The target is a thioredoxin domain-containing protein.

Target sequence: MSGTTTVARKRTTRKTLLEPTSRETAEKYQAPRLEIPVTAERDHIEGPVNASLTLVEYGDYQCPYCGAAYPEVKKVQKELGSELRFVFRNFPLTNMHEHAMNAAETAEAASTQGKFWPMHDFLYEHQAALGDPSVALGYAKKLGLDTQRFEREIAQHMYQKRIKDDFMGGVRSGVNGTPTFYVNGVRHDEDAVAKALIEALNHTK

Starting nanobody sequence: QVQLQESGGGLVQPGGSLRLSCAASGSIESYAGLGWYRQPPGKQREWVATILHDGSTIYADSVKGRFAISRDNAKNTVYLQMNDLKPEDTAVYYCNAFRERDSSWGQGTQVTVSS

Computed backbone of the complex, before any changes:
């Protein structure tokens, strides 16, 4: 996905393709902004709620590109420490990924028992097992969750509305693929690798 | 994967209507969403409307009630009906189809709203 216009490129220099090279180019560039604000009341936040840097991901637990981005986000969190809050929002591509909704529901069910982030991490670390509900259940037992509640809530689709609200909010923000990252509220249109994310976060202070 | 081509743009007076079409080179049924974006002069591309695989539609606040997105799967075509056009609707309009990471864009069609 490109955050730039589809107007034909007239420049021939390689430096122009990598960064703004003029005041005019830099002044005209305005990457899309996050439409749905981050709030502690609704969002899953890892790191200090009042951190100066914010990274939002719209993601799908079954998406292999989100799986590839997962370790990069961990590197970003390690590098930036307490200066960063990370926010994950659901964007399950259910027409393509038959287990994506169930995985999102699994993380949300764990969330209401205080274990969103351990389950979130587990789901990405075990993407190949998403079609086997006994795997996440086993981990829920290891985490000490009320597993009868956990299973019941997932079977009853108790969190589908929240997940669909995340999805619709993502569409309103211009999300049209996974993963999509917002760096301090501005969509990150470059590679989702740790170096690029850290540079973007530090650039926007 | 699919190739997209927009058409139907043009010059129109404020209050007028236009219907944009986006023809796809193949089936659009497998895509998670089909959408319209626009780039006003000197500004970033902004989202306008999306129709999802399940048929539900979502609109930017600035166009809600004036624009309608639709699709015809048999013709592999996405439409944007634009009514009550305003000068601020002037932009190049782009069609987009997205799945996972792969997102297809058209070349754009110019809409100019001017008295």
């Amino acid at each position: 996905m490109s955050g730039t216009t589809t107007v034909a490129r007239k420049r021939t220099t390689r430096k122009t393709l990598l960064e703004p090279t003029s005041r005019e180019t830099a002044e005209k560039y305005q990457a899309p902004r996050l439409e749905i604000p981050v709030t502690a009341e609704r969002d899953h936040i890892e790191g200090p709620v009042n951190a100066s840097l914010t990274l939002v991901e719209y993601g799908d637990y079954q998406c292999p590109y989100c799986g590839a981005a997962y370790p990069e986000v961990k590197k970003v969190q390690k590098e930036l420490g307490s200066e960063l809050r990370f926010v994950f929002r659901n964007f399950p591509l259910t027409n393509m990924h038959e287990h994506a909704m169930n995985a999102a529901e699994t993380a949300e069910a764990a969330s209401t028992q205080g274990k969103f982030w351990p389950m979130h991490d587990f789901l990405y670390e075990h993407q190949a097992a998403l079609g086997d509900p006994s795997v996440a259940l086993g981990y829920a037992k290891k985490l000490g969750l009320d597993t009868q509640r956990f299973e019941r809530e997932i079977a009853q689709h108790m969190y589908q509305k929240r997940i669909k609200d995340d999805f619709m909010g993502g569409v309103r923000s211009g999300v049209n693929g996974t993963p999509t990252f917002y760096v301090n509220g501005v969509r990150h249109d470059e590679d989702a690798v740790a170096k690029a994310l850290i540079e973007a976060l530090n650039h926007t202070k | 994967q699919v190739q997209l081509q927009e058409s139907g743009g043009g010059l129109v007076q404020p209050g007028g209507s236009l219907r944009l079409s986006c023809a796809a080179s193949g089936s659009i049924e497998s895509y998670a969403g089909l959408g319209w974006y626009r780039q006003p002069p000197g500004k970033q591309r902004e989202w306008v409307a999306t129709i999802l695989h399940d048929g539900s539609t979502i609109y930017a606040d600035s166009v809600k009630g004036r624009f309608a997105i639709s699709r015809d799967n048999a013709k592999n075509t996405v439409y944007l009906q634009m009514n009550d056009l305003k000068p601020e609707d002037t932009a190049v309009y782009y069609c987009n189809a997205f799945r996972e990471r792969d997102s297809s864009w058209g070349q754009g069609t110019q809409v100019t709203v001017s008295s």

All structures here are computed, and every effect on binding is an estimate that no experiment has tested.

## Design 1: S56T/R101K

If S56T/R101K goes into the starting binder, is the complex more or less stable? More stable, in the prediction. Binder S56 has no lasting contact, while T56 just grazes target M168. K101 lies against target Y65, as the arginine does, and adds a backbone-to-backbone hydrogen bond with target T178. The slimmer lysine may help the CDR3 loop settle, but either substitution could be responsible. Both carry forward in the best design so far.

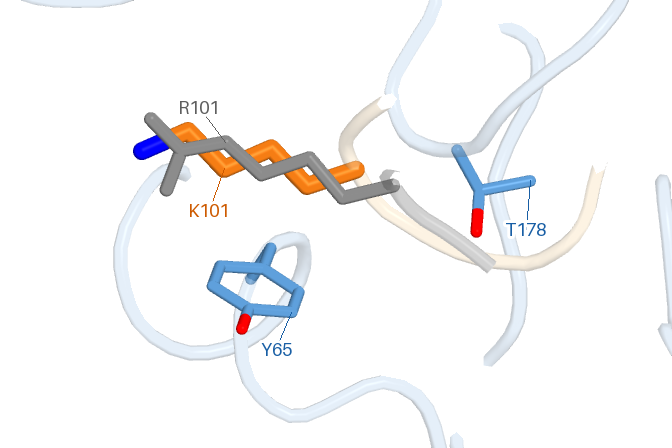
R101K beside target Y65 and T178, with the old side chain gray, the new one orange and target residues blue. Each close-up shows one of several predicted models, with close polar atoms joined by dashes; the text follows the consensus of the predictions, so the two can differ.

## Design 2: T56Y/S103Q

What is the effect of T56Y/S103Q on binding? Very unfavourable: predicted binding falls far below that of the best design so far. Y56 makes fuller contact with target M168, and Q103 keeps the serine's hydrogen bond to target N176. However, binder Y59 loses its backbone hydrogen bond to target R172, so the bulky new ring may displace part of CDR2. Neither substitution is kept.

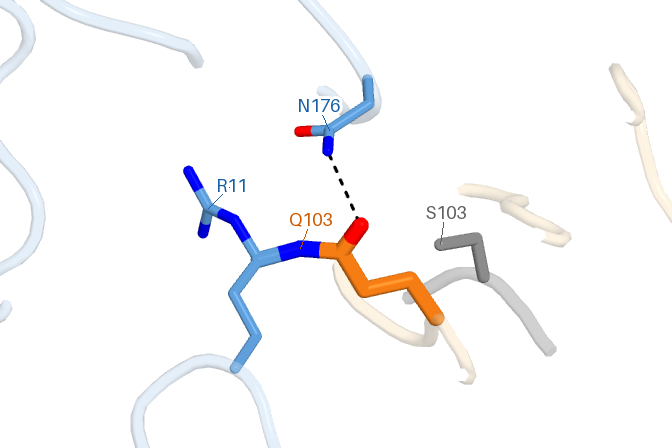
S103Q with target R11 and N176.

## Design 3: I58W/S103R

With I58W/S103R, is binding tightened or loosened? Seemingly neither, as modelled. The binder shifts, and W58 meets target F167 and M168 where I58 meets M168 and V171. R103 trades the bond to target N176 for hydrogen bonds with G177, P179, T180 and R187. Binder Y37 and Q44 also gain contacts, but target R172 loses its hydrogen bond from binder Y59 and its salt bridge with binder D61. Gains and losses may cancel, and the pair is set aside.

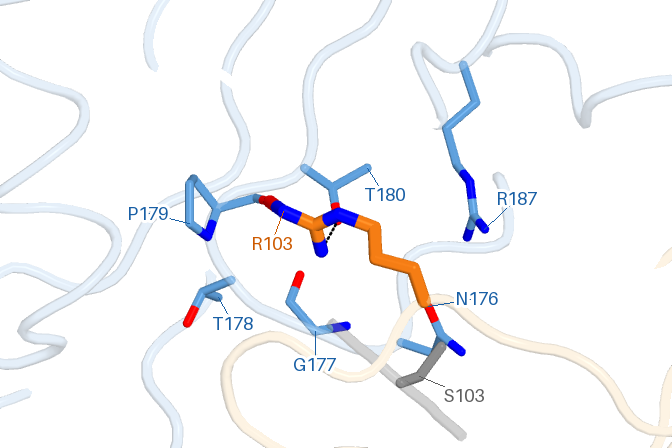
S103R near target N176, G177, P179, T180 and R187, with the old binder laid onto the new pose.

## Design 4: H53S/Y59Q

Does H53S/Y59Q disrupt association with the target? Yes, the predicted disruption is severe. S53 still touches target N95, though serine offers less surface than histidine. Q59 only brushes target R172 and lacks the backbone hydrogen bond that Y59 makes there. Losing either ring could leave CDR2 less well supported, and both substitutions are dropped.

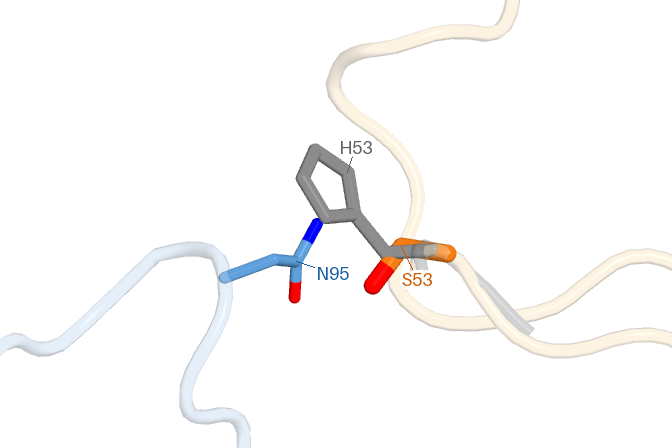
H53S beside target N95.

## Design 5: F98N/K101S

Would F98N/K101S make the complex more or less stable? Much less stable, by the computed estimate. In the best design so far, F98 rests against target F91 and N176, while K101 contacts target Y65 and T178. The variant cannot be placed reliably, so its contacts are unknown. Two small polar residues probably remove useful packing surface from CDR3, and neither is retained.

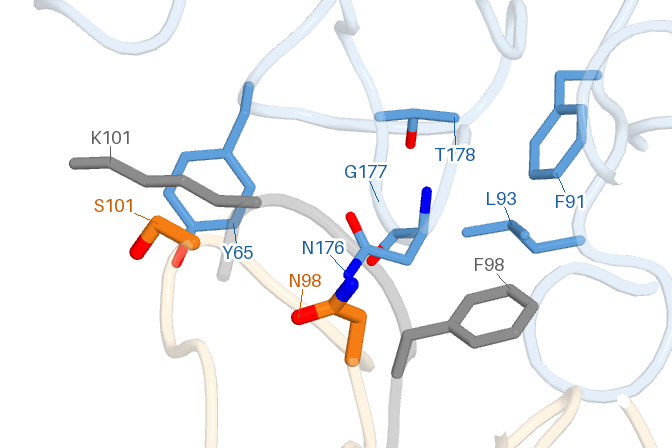
F98N/K101S laid onto the earlier design's pose, near target Y65, F91, N176 and T178.

## Design 6: H53R

How does H53R affect binding? Predicted binding suffers greatly. H53 sits against target N95, whereas the arginine variant has no dependable placement. This substitution stands alone, so the loss belongs to position 53, where a long, charged chain may fit less well than a compact ring. H53 stays.

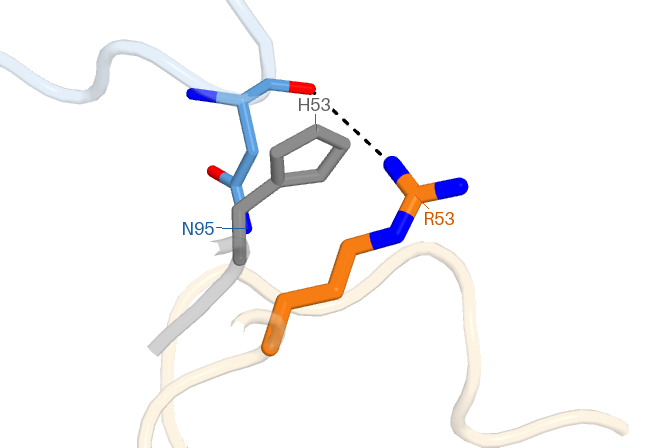
H53R beside target N95.

## Design 7: F98W

With F98W, is binding tightened or loosened? Tightened, by the look of the model. W98 touches the same target residues as F98, namely F91 and N176, and binder E100 picks up a contact with target L93. The larger aromatic ring plausibly fills this partly hydrophobic site more completely. F98W joins the best design so far.

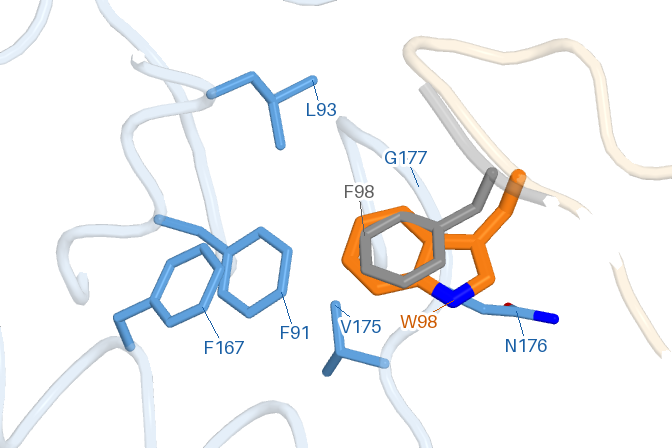
F98W among target F91, L93, F167, V175, N176 and G177.

## Design 8: R99L/K101S

Does R99L/K101S disrupt association? Yes, and heavily, according to the prediction. Position 99 still contacts target M96 and position 101 still contacts target Y65. S101 even makes the backbone hydrogen bond with target T178 that K101 no longer shows at this stage. The contacts therefore do not explain the loss, although two long, positively charged side chains are gone. R99 and K101 remain.

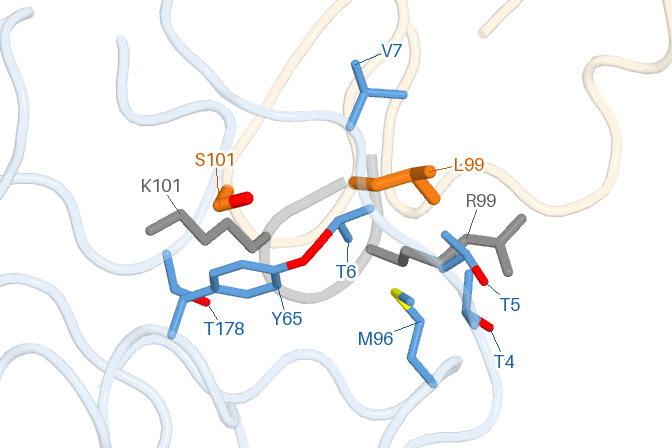
R99L/K101S with target Y65, M96, T178 and the stretch from T4 to V7.

## Design 9: E29A/L52V

If E29A/L52V goes in, does the complex gain or lose stability? It is predicted to be about equally stable. E29 has no persistent partner, and A29 only skims target N95. V52 preserves the leucine's hydrophobic contact with target F167, which may be why the shorter chain is tolerated. The binder shifts, adding hydrogen bonds from its Y31 backbone to target N95 and from H53 to target T94, without net benefit. The pair is not adopted.

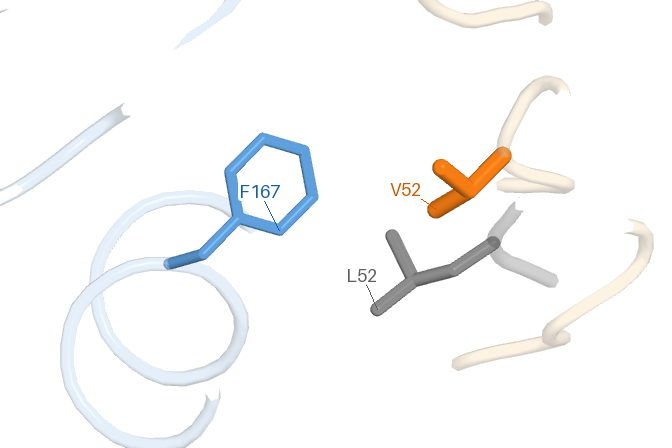
L52V beside target F167.

## Design 10: Y59F/W98Q

What does Y59F/W98Q do to binding? The computed effect is strongly unfavourable. F59 loses the backbone hydrogen bond to target R172, and Q98 keeps contact with target N176 but gives up F91. The binder moves, and its E100 parts from target L93. Flexible, polar glutamine is probably a poor replacement for a broad ring, though Y59F may share the cost. Both are discarded.

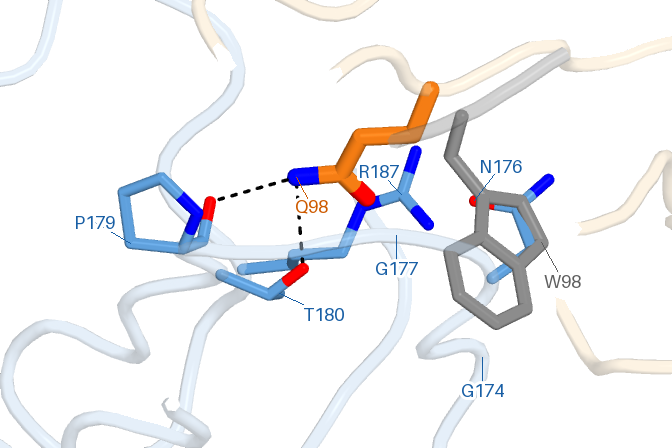
W98Q near target G174, N176, G177 and P179, with the old binder laid onto the new pose.

## Design 11: I58V/R99K

Does I58V/R99K tighten or loosen binding? Apparently neither, in the prediction. V58 reaches target M168 and V171 as isoleucine does, and K99 takes over the arginine's contact with target M96. Binder E100 loses touch with target L93 at no evident cost. Each substitution preserves the side chain's character, hydrophobic at 58 and long and positive at 99, which likely explains the tolerance. The best design so far is unchanged.

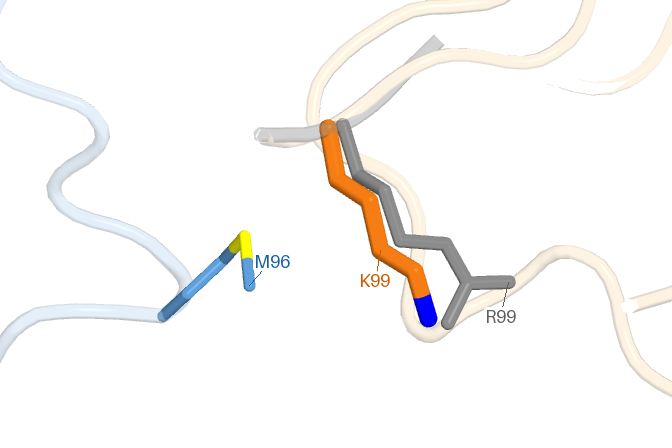
R99K beside target M96.

## Design 12: W98T/E100Y

Is association disrupted by W98T/E100Y? Yes, it is expected to weaken drastically. Beforehand, E100 nestles among target C63, P64, Y65, L93, M96 and H97, hydrogen bonds to H97, and pairs its backbone with that of T178. Tyrosine may be too bulky for that niche, while threonine removes the ring that meets target F91 and N176. The variant has no trustworthy binding position, and the two effects cannot be separated. Neither substitution goes forward.

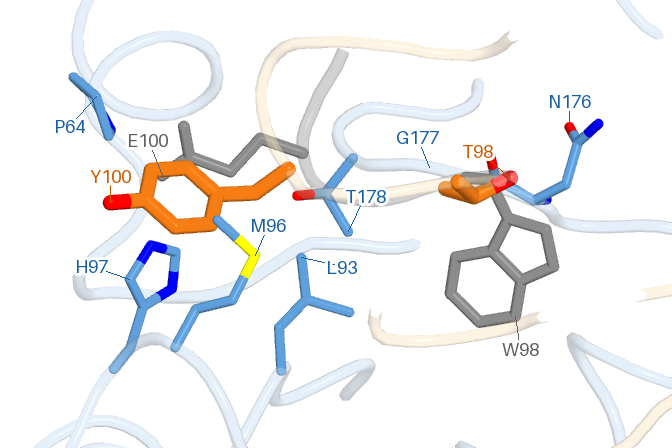
W98T/E100Y laid onto the earlier design's pose, near target P64, L93, M96, H97, N176 and T178.

## Design 13: L52V/W98H

Would the complex be more or less stable with L52V/W98H? Far less stable, as computed. L52 contacts target F167 and W98 contacts target F91 and N176, but the variant's placement is too uncertain to show what survives. Since L52V is tolerated alongside E29A, suspicion falls on W98H, whose ring is smaller and more polar. The pair is left behind.

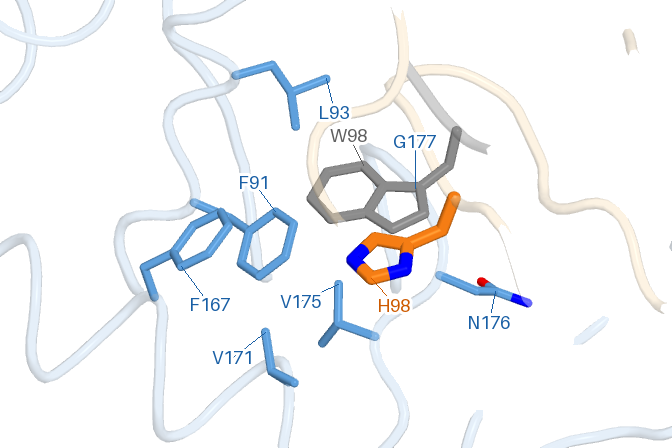
W98H among target F91, L93, F167, V171 and N176.

## Design 14: L34I/D102P

What effect does L34I/D102P have on binding? A favourable one: predicted binding improves. Position 34 has no sustained contact before or after. D102 has none either, but P102 rests against target N176, while binder W98 loses its contact with target F91. Proline may stiffen CDR3 in a useful shape, though L34I could also contribute from within the nanobody. Both enter the best design so far.

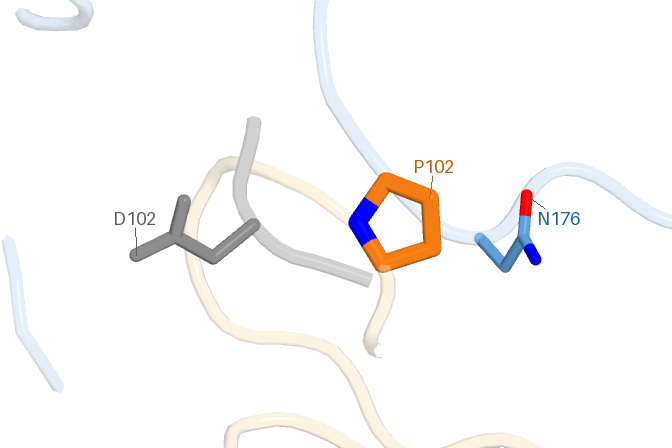
D102P beside target N176, with the old binder laid onto the new pose.

## Design 15: K101R

With K101R, is binding tighter or looser? Neither, as far as the model shows. Arginine lies against target Y65 just as lysine does, while binder I58 loses contact with target V171. Either long, positive side chain seems to suit the tyrosine ring in this setting, a reason for caution in crediting the gain of design 1 to lysine alone. K101 is kept.

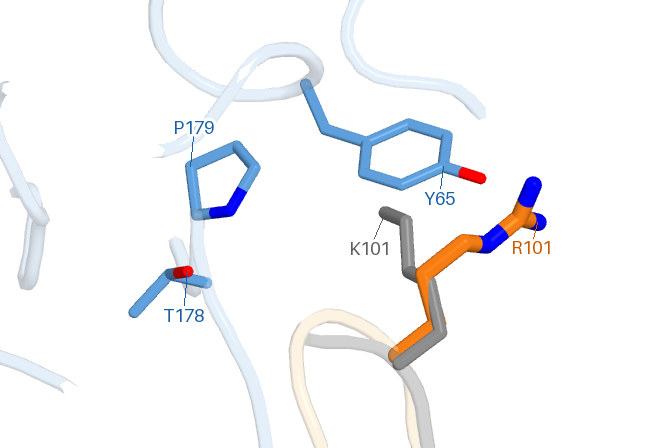
K101R with target Y65, T178 and P179.

## What the target wants

The best design overall is design 14, which carries L34I/S56T/F98W/R101K/D102P. It is predicted to bind far better than the starting nanobody, and its interface is modelled with confidence.

Final sequence: QVQLQESGGGLVQPGGSLRLSCAASGSIESYAGIGWYRQPPGKQREWVATILHDGTTIYADSVKGRFAISRDNAKNTVYLQMNDLKPEDTAVYYCNAWREKPSSWGQGTQVTVSS

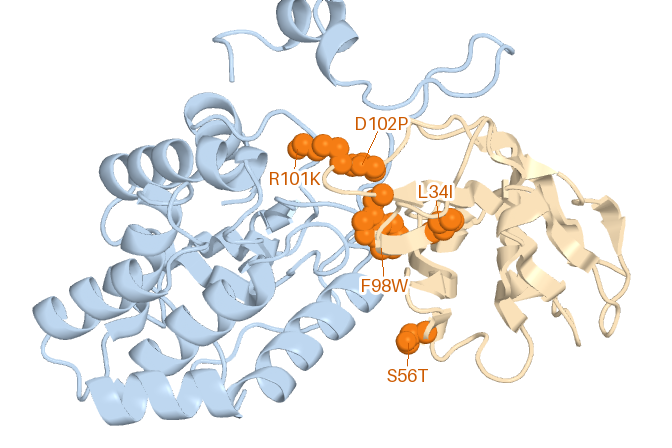
The whole final complex, with the target pale blue, the binder pale orange and side chains that differ from the start as orange spheres.

The predictions favor a CDR3 that fits closely against the target's loops. The clearest preference is a large aromatic residue at binder position 98, next to target N176, where tryptophan outperforms phenylalanine. The better designs keep E100 in its niche by target H97 and T178, although it is never varied alone. They also have lysine or arginine at 99 and 101, against target M96 and Y65. Proline at 102, introduced together with I34, joins binder N96 in contacting target N176.

Elsewhere, the favored design sets binder W47, T50, L52 and I58 against the target helix bearing F167, M168 and V171. Aliphatic side chains suit positions 52 and 58, and valine appears tolerable at each. Binder D61 supplies a salt bridge to target R172, and binder S30 and H53 meet target N95.

The predictions argue against arginine at 53. With less certainty, because the substitutions come in pairs, they also disfavor smaller polar residues at 98, serine at 101, tyrosine at 100, replacing Y59, and the combinations H53S/Y59Q and T56Y/S103Q. Extra contacts alone do not ensure better predicted binding, particularly when existing bonds to target R172 are lost.